# Binding a sheet edge on an RCK N-terminal domain-containing protein

An exposed β-strand offers backbone hydrogen bonds to any strand that can lie beside it, but those bonds must compete with water. Here the surrounding surface mixes aromatic rings with acidic side chains, so a binder has to accommodate both while holding its backbone in register.

The target is an RCK N-terminal domain-containing protein from Candidatus Dojkabacteria, possibly a single domain of it: MVIKLENNNVSIKGKDVSVLIVTTGSTARKFADDIILSGKRVEVSESSFLVANPGEYEIKDVFVYALDTNESDEANIFSVLLEDVQVVYLNADTSEIDKSIVGQIGEDHILIMDFADDKNLDKRLKLVSDFDPAVFIPVTQDDTLAKKIANELGTDLPERESKLKYSDTDFTDDEQSMAIALLSK

The starting design is a 93-residue minibinder: MRRRLSPRMLARFRRRIGEETLRELFELFEENGIDLSKVEAVALVRGKDLPYVELRLEDGETWVFATEEAYERNPDAYKNAKRVIIDDRGFVR

Structure prediction before any mutation:
Amino acid sequence: MVIKLENNNVSIKGKDVSVLIVTTGSTARKFADDIILSGKRVEVSESSFLVANPGEYEIKDVFVYALDTNESDEANIFSVLLEDVQVVYLNADTSEIDKSIVGQIGEDHILIMDFADDKNLDKRLKLVSDFDPAVFIPVTQDDTLAKKIANELGTDLPERESKLKYSDTDFTDDEQSMAIALLSK
Amino acid sequence: MRRRLSPRMLARFRRRIGEETLRELFELFEENGIDLSKVEAVALVRGKDLPYVELRLEDGETWVFATEEAYERNPDAYKNAKRVIIDDRGFVR
Repeated sequence: MVIKLENNNVSIKGKDVSVLIVTTGSTARKFADDIILSGKRVEVSESSFLVANPGEYEIKDVFVYALDTNESDEANIFSVLLEDVQVVYLNADTSEIDKSIVGQIGEDHILIMDFADDKNLDKRLKLVSDFDPAVFIPVTQDDTLAKKIANELGTDLPERESKLKYSDTDFTDDEQSMAIALLSK
Repeated sequence: MRRRLSPRMLARFRRRIGEETLRELFELFEENGIDLSKVEAVALVRGKDLPYVELRLEDGETWVFATEEAYERNPDAYKNAKRVIIDDRGFVR
């Protein structure tokens, strides 16, 4: 799979399917990827499948678990299983999740979190520990915030990349320490 | 092209609505002429606390299967569906 930012949104592309996760920083208003994940209803093409409501979805061999943990009637968490890679996304307003819910979401290879700002940073970084991913991708264009996040997690801050490539074979070593990856515009 | 529900999605339905209700749901699909080999997407969706089932067929049509209570609680959730089938069989629990 290939992960990149498109119009400040998270793009996840498999061999035969495209997934777009709409972030609070989106600069686009209409979306045409195969699967659109958004906590709010957005305009999508007729060929797209919009996931806006909490629920359990299977679309083109992609499994999506959409949750509302903020009692907002809007999904704030998406768990995406694509080509045997599990990606969990937490929106910018997600700061606390019960550990029982973390357990229900299950194993995650990649954790993506939207950092629109530094609000609740300490609580939000505790979520990274709770999920214990192999790869953590903080979404922010603020280099000062990205460095602060890496320092708080005790990891080196990598160079920003235009895209990240993963396969299920990248996640076979359960004793590997967490890596941080950064995406550029 | 996807032609059948995955074992994972079937297990999710079975867990959420139970074995008997799942059987009734597939009967409802058959009664309405749904060919599962032509379903591109399937969802067990939470409309205002009650689940409903959403299908997308290969031709892009969206069909919704809901109880009367689920529909009445949030009718706007179904406004983009080509068809909304209201049935009180207990696949909503």

All structures and effects on binding described here are computed, not measured in a laboratory.

In the starting model, the binder's first strand and the loop after it, from E40 to R46, pair with the target's stretch from P54 to K60. The binder's first helix lies over the target's E56, E58 and F63, and its second strand reaches the target's F49. Each trial mutates the parent, the best design so far, and is compared with it. All mutations are in the binder.

## The pairing strand and its flanks

What happens when A43V enlarges a side chain in the middle of the first strand? It is predicted to destabilize the complex severely. The methyl group of the binder's A43 rests against the target's Y57, and with valine the model cannot place the binder reliably. Valine normally suits a β-strand, so the likely trouble is space: its branches may hold the two backbones apart.

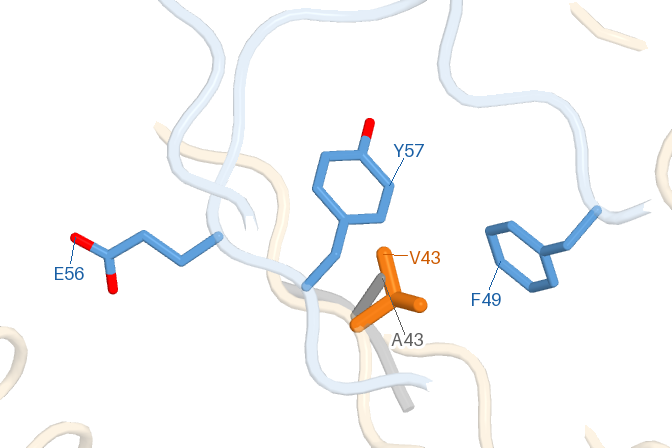
A43V beside the target's F49, E56 and Y57, with the old side chain in gray, the new one in orange and target residues in blue. The close-ups each come from a single predicted structure, whose polar contacts are dashed; the description keeps to bonds found in a majority of the models.

How does S6P+A41S+R46F compare with the parent? It comes out far behind in the prediction. Proline at binder position 6, just before the helix, still touches the target's E58, but lacks the hydroxyl and backbone NH that let serine hydrogen-bond to it. Serine at 41 keeps alanine's contacts while putting a polar group against the target's hydrophobic F49 and I59. The binder's F46 retains the backbone bond to the target's P54 and adds contact with G55 and E56, but the binder's E40 loses its backbone bond to the target's K60. The blame cannot be divided among these mutations.

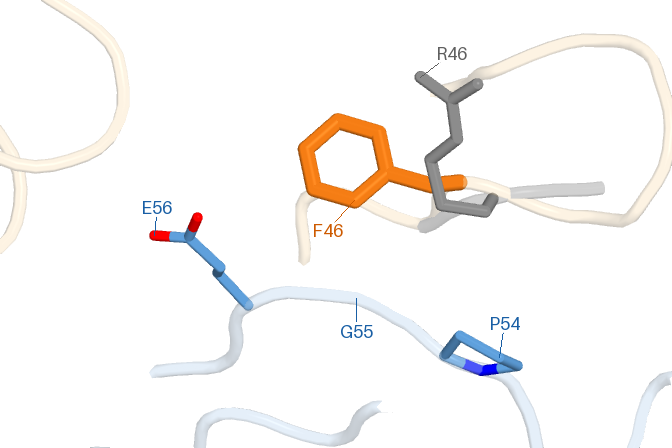
R46F with the target's P54, G55 and E56.

What follows from R46Q+A77R, a pair of loop mutations? The pair is predicted to stabilize the complex and becomes the parent. The binder's Q46 makes the same backbone bond to the target's P54 as arginine did, and position 77 has no lasting contact with the target in either form. The contacts do not explain the gain or show which mutation supplies it.

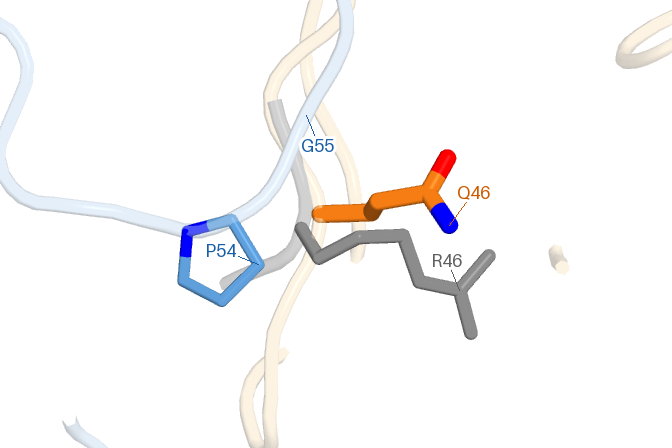
R46Q with the target's P54 and G55.

Where does E40D+A43V+K48E land? It falls far behind in the prediction. The binder's D40 loses the backbone bond to the target's K60, while V43 meets the target's F49 as well as Y57. Further along, the binder's V45 leaves the target's N53 and Y57, and its Q46 no longer bonds to P54, so the pairing frays at both ends. The binder's K48 had bonded to the backbone of the target's E71 and touched D73; glutamate, perhaps repelled by those acids, does neither. A43V was damaging alone, so the cost of the other two is unknown.

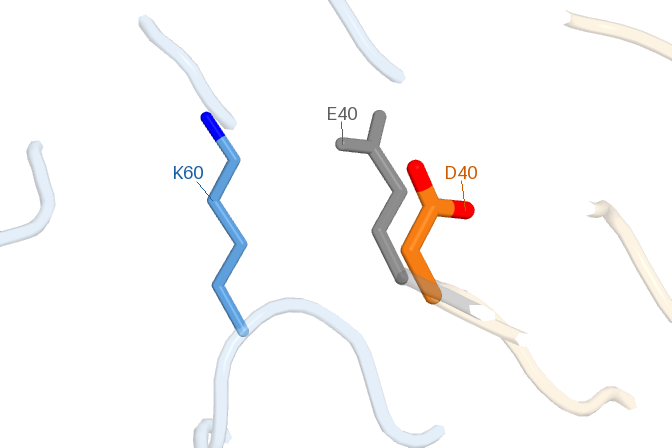
E40D with the target's K60.

What does M9L+L44A+K48L do? The model finds no dependable placement for this binder, and the combination is predicted to destabilize the complex greatly. In the parent, the binder's helix residue M9 spreads across the target's E56, Y57, E58 and F63, its L44 makes a backbone bond to E56, and its K48 reaches the loop holding E71 and D73. Branched leucine may fit less well than flexible methionine, but no mutation can be singled out.

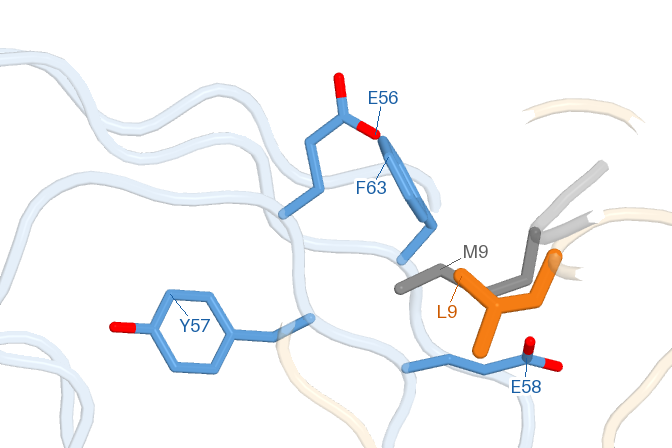
M9L with the target's E56, Y57, E58 and F63.

## The N-terminal segment and the turn after the strand

How does the design respond to R3Y+Q46R? It comes out behind in the prediction. Binder position 3 makes no persistent target contact with either side chain, and the restored R46 keeps the backbone bond to the target's P54. Elsewhere, the binder's L5 and K48 gain contact with the target's E58 and E71, respectively, but its R12 loses a salt bridge to E56 and its E40 loses the bond to K60. The binder's D49 also approaches the like-charged target D73. Together with the earlier R46Q result, this hints that glutamine suits position 46 better than arginine, though neither trial isolates it.

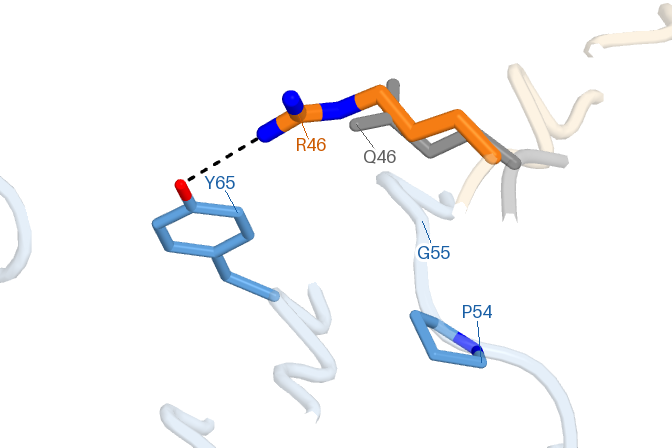
Q46R with the target's P54, G55 and Y65.

What is the effect of S6P+R8S at the start of the helix? These mutations are predicted to destabilize the complex. The binder's P6 gives up serine's hydrogen bond to the target's E58. Its long R8 had lain against the target's F63 and L81, whereas serine only grazes E58 and D61. The binder shifts, taking its M9 away from the target's Y57, E58 and F63. New contacts from the binder's L10, R12 and F13 apparently do not compensate.

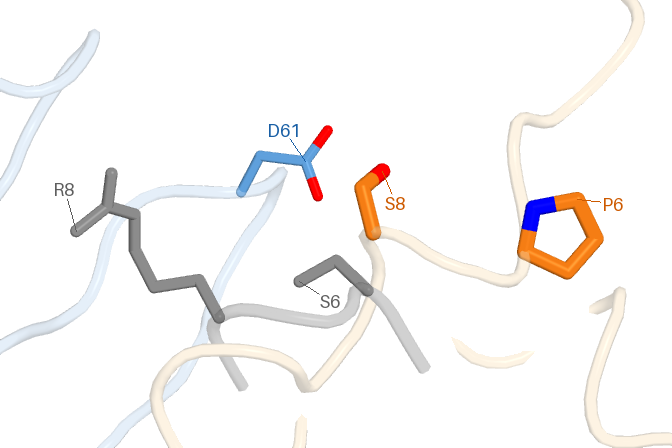
R8S and S6P near the target's D61, with the old binder laid onto the new pose.

Does a negative charge matter when Q46E is made alone? The variant comes out about level in the prediction, and the parent stays. The binder's E46 keeps the backbone bond to the target's P54 and also leans against that proline. A bond made through the main chain can plausibly tolerate either an amide or an acid on the side chain.

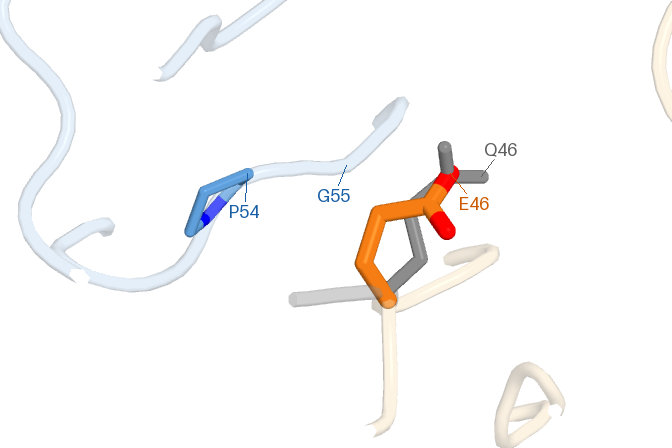
Q46E with the target's P54 and G55.

What changes when S6Q lengthens a polar side chain? On its own, it is predicted to destabilize the complex. The binder's Q6 loses the hydrogen bond to the target's E58, and the binder again shifts. Its R3 now touches the target's D61, but its M9 leaves Y57 and F63, and its R12 loses close contact with E56. Serine's short reach seems to help seat the helix, which also fits the proline trials.

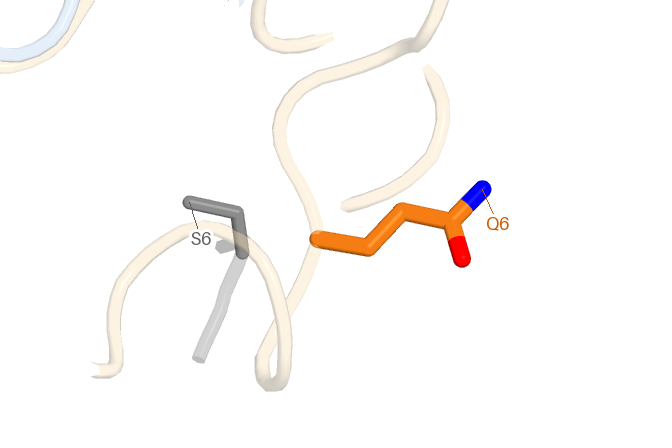
S6Q, with the old binder laid onto the new pose and no target residue close enough to draw.

## The two strands and the helix face

How does L44A+R56Y, with a mutation in each strand, fare? The prediction puts it far behind. The binder's A44 preserves the backbone bond to the target's E56. The binder's R56 had rested on the target's F49 while hydrogen-bonding to the backbone of the target's E46 and S48. Tyrosine keeps only the F49 contact, and the bond from the binder's E40 to the target's K60 also disappears. Losing arginine's spread of hydrogen-bond donors is a plausible cause, although the smaller residue at 44 may contribute.

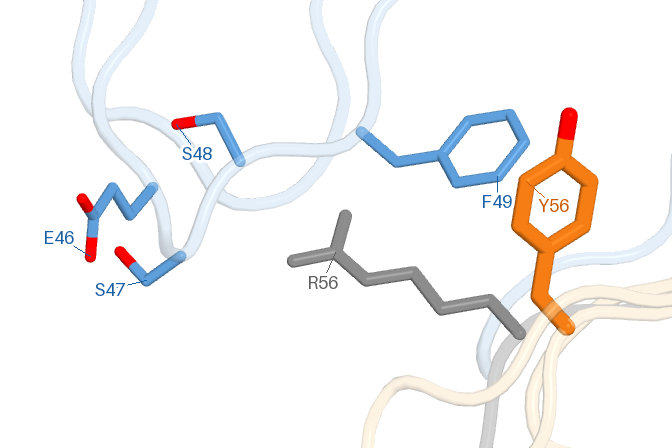
R56Y with the target's E46, S47, S48 and F49.

What comes of M9K+K48R? It is predicted to destabilize the complex strongly. The binder's R48 keeps lysine's contacts with the target's E71 and D73, but its K9 abandons methionine's patch for the target's D61. The helix contacts rearrange: the binder's F13 and R16 meet the target's F63, its R12 trades E56 for L81, and its S6 loses the bond to E58. A charge on the partly aromatic patch is the likelier culprit, though it is not tested alone.

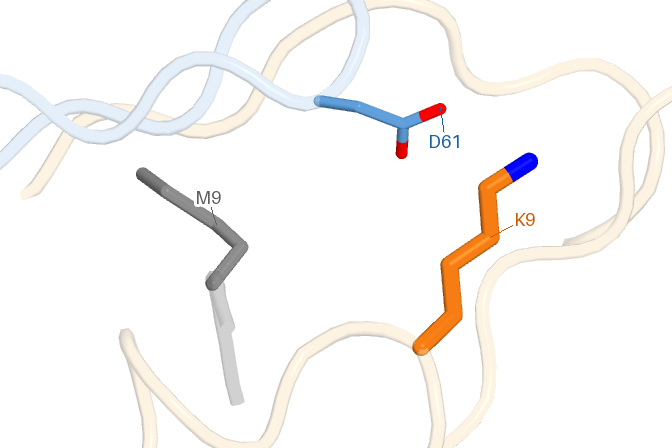
M9K near the target's D61, with the old binder laid onto the new pose.

What does the model make of S6E+A43I+L44T? This variant comes out far behind in the prediction, with no trustworthy binding arrangement. Glutamate at binder position 6 would put an acid where serine bonds to the target's acidic E58. Isoleucine at 43 adds even more bulk beside the target's Y57 than valine did, and threonine alters the residue whose backbone pairs with the target's E56. The first two echo earlier losses, but their shares are unknown.

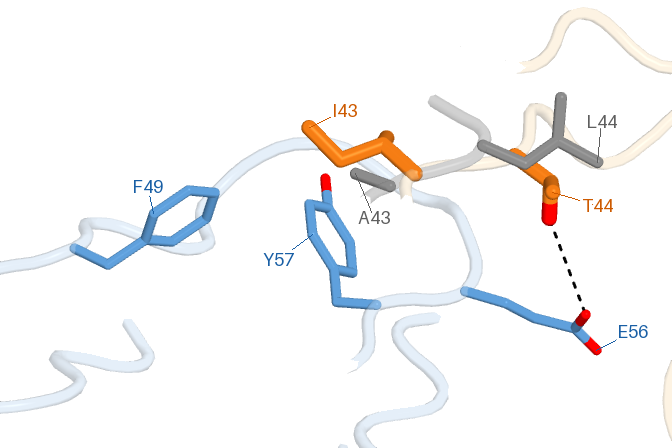
L44T and A43I with the target's F49, E56 and Y57.

What results from R16L+L44F+R56Y? A large destabilization of the complex is predicted. The binder's L16 touches the target's E56 but cannot form arginine's salt bridge, while F44 keeps the backbone bond to that glutamate. The binder's Y56 again holds the target's F49 without bonding to the nearby backbone, and its K48 loses contact with the target's D73. R56Y has now fared badly alongside both a small and a large residue at 44, which strengthens the suspicion against it without settling it.

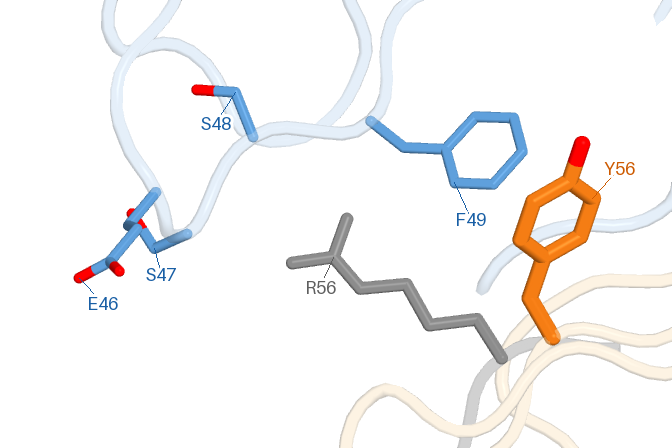
R56Y with the target's E46, S47, S48 and F49.

## Around the target's E56 and D73

What happens when R12A trims a side chain on the helix? It comes out ahead in the prediction and is carried forward. The binder's A12 still touches the target's E56, although arginine's salt bridge is gone, and the binder's R16 gains a hydrogen bond to the target's Y65. Since R16 also pairs with E56, the arginine at 12 may have been redundant or crowded its neighbor. An exposed salt bridge is not always worth keeping.

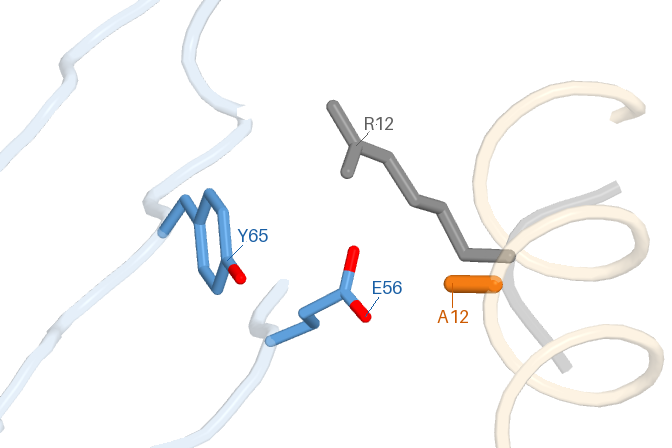
R12A with the target's E56 and Y65.

How does K48H affect the binder's loop? The predicted stability is essentially unchanged, so the parent keeps lysine. The binder's K48 lies against the target's D73, and histidine hydrogen-bonds to it instead. Because histidine is mostly neutral, the tie suggests that this position does not need a positive charge.

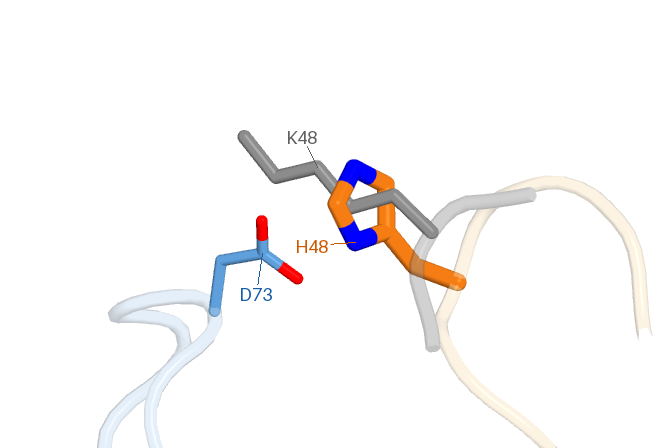
K48H with the target's D73.

Where does L44Y+K48L+E54L stand against the parent? The combination is predicted to stabilize the complex, and all three mutations are kept. The binder's Y44 retains the backbone bond to the target's E56, and its L48 both touches the target's D73 and bonds to it through the backbone. On the second strand, the binder's E54 only brushed the target's F49, whereas leucine settles against the ring. Replacing an acid with a hydrocarbon there makes chemical sense, but the gain belongs to the set. K48L also appeared in a variant that fell far behind, showing how little a combined trial says about one member.

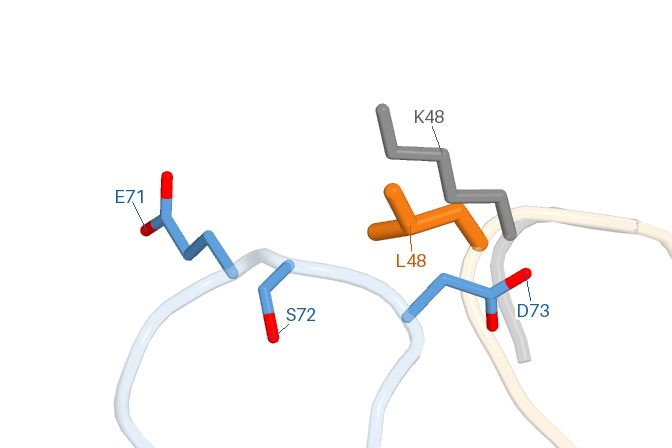
K48L with the target's E71, S72 and D73.

## What the predictions favor

The best design carries R12A+L44Y+R46Q+K48L+E54L+A77R. It comes out far ahead of the start in the prediction, and its interface is modelled with confidence.

Its sequence is: MRRRLSPRMLAAFRRRIGEETLRELFELFEENGIDLSKVEAVAYVQGLDLPYVLLRLEDGETWVFATEEAYERNPDRYKNAKRVIIDDRGFVR

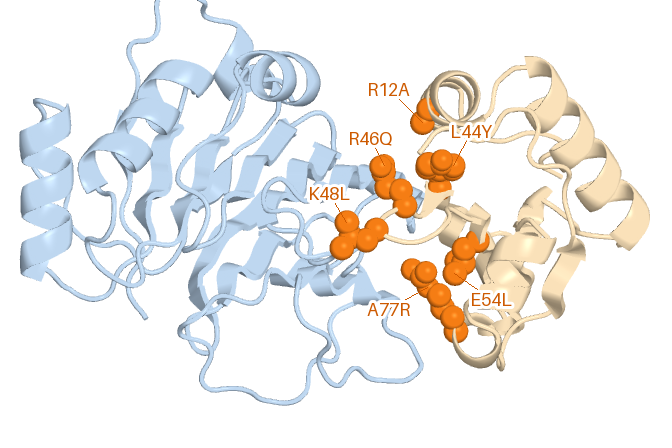
The whole final complex, with the target in pale blue, the binder in pale orange and side chains that differ from the start as orange spheres.

The predictions favor an unbroken strand pairing, with binder positions 40, 42, 44 and 46 making backbone bonds to the target's K60, E58, E56 and P54. Tyrosine is accommodated at 44, and glutamine or glutamate at 46. Between these, the binder's A41 and V45 provide compact nonpolar contacts, and alanine is preferred at 43, against the target's Y57.

On and just before the binder's helix, they favor serine at 6 for the target's E58, methionine at 9 against F63, and the long R8 over F63 and L81. Alanine is preferred to arginine at 12, leaving the binder's R15 and R16 to form salt bridges with the target's E56. On the second strand, the best design covers the target's F49 with L54 and R56, the arginine also bonding to the target's backbone from E46 to S48. Lysine, histidine or leucine can serve at binder position 48, beside the target's D73.

The clearest things to avoid are branched bulk at binder position 43 and a longer side chain at 6. Replacing the binder's M9, R16 or R56, or putting an acid at 48, also looks unfavorable, although that evidence comes only from combined mutations.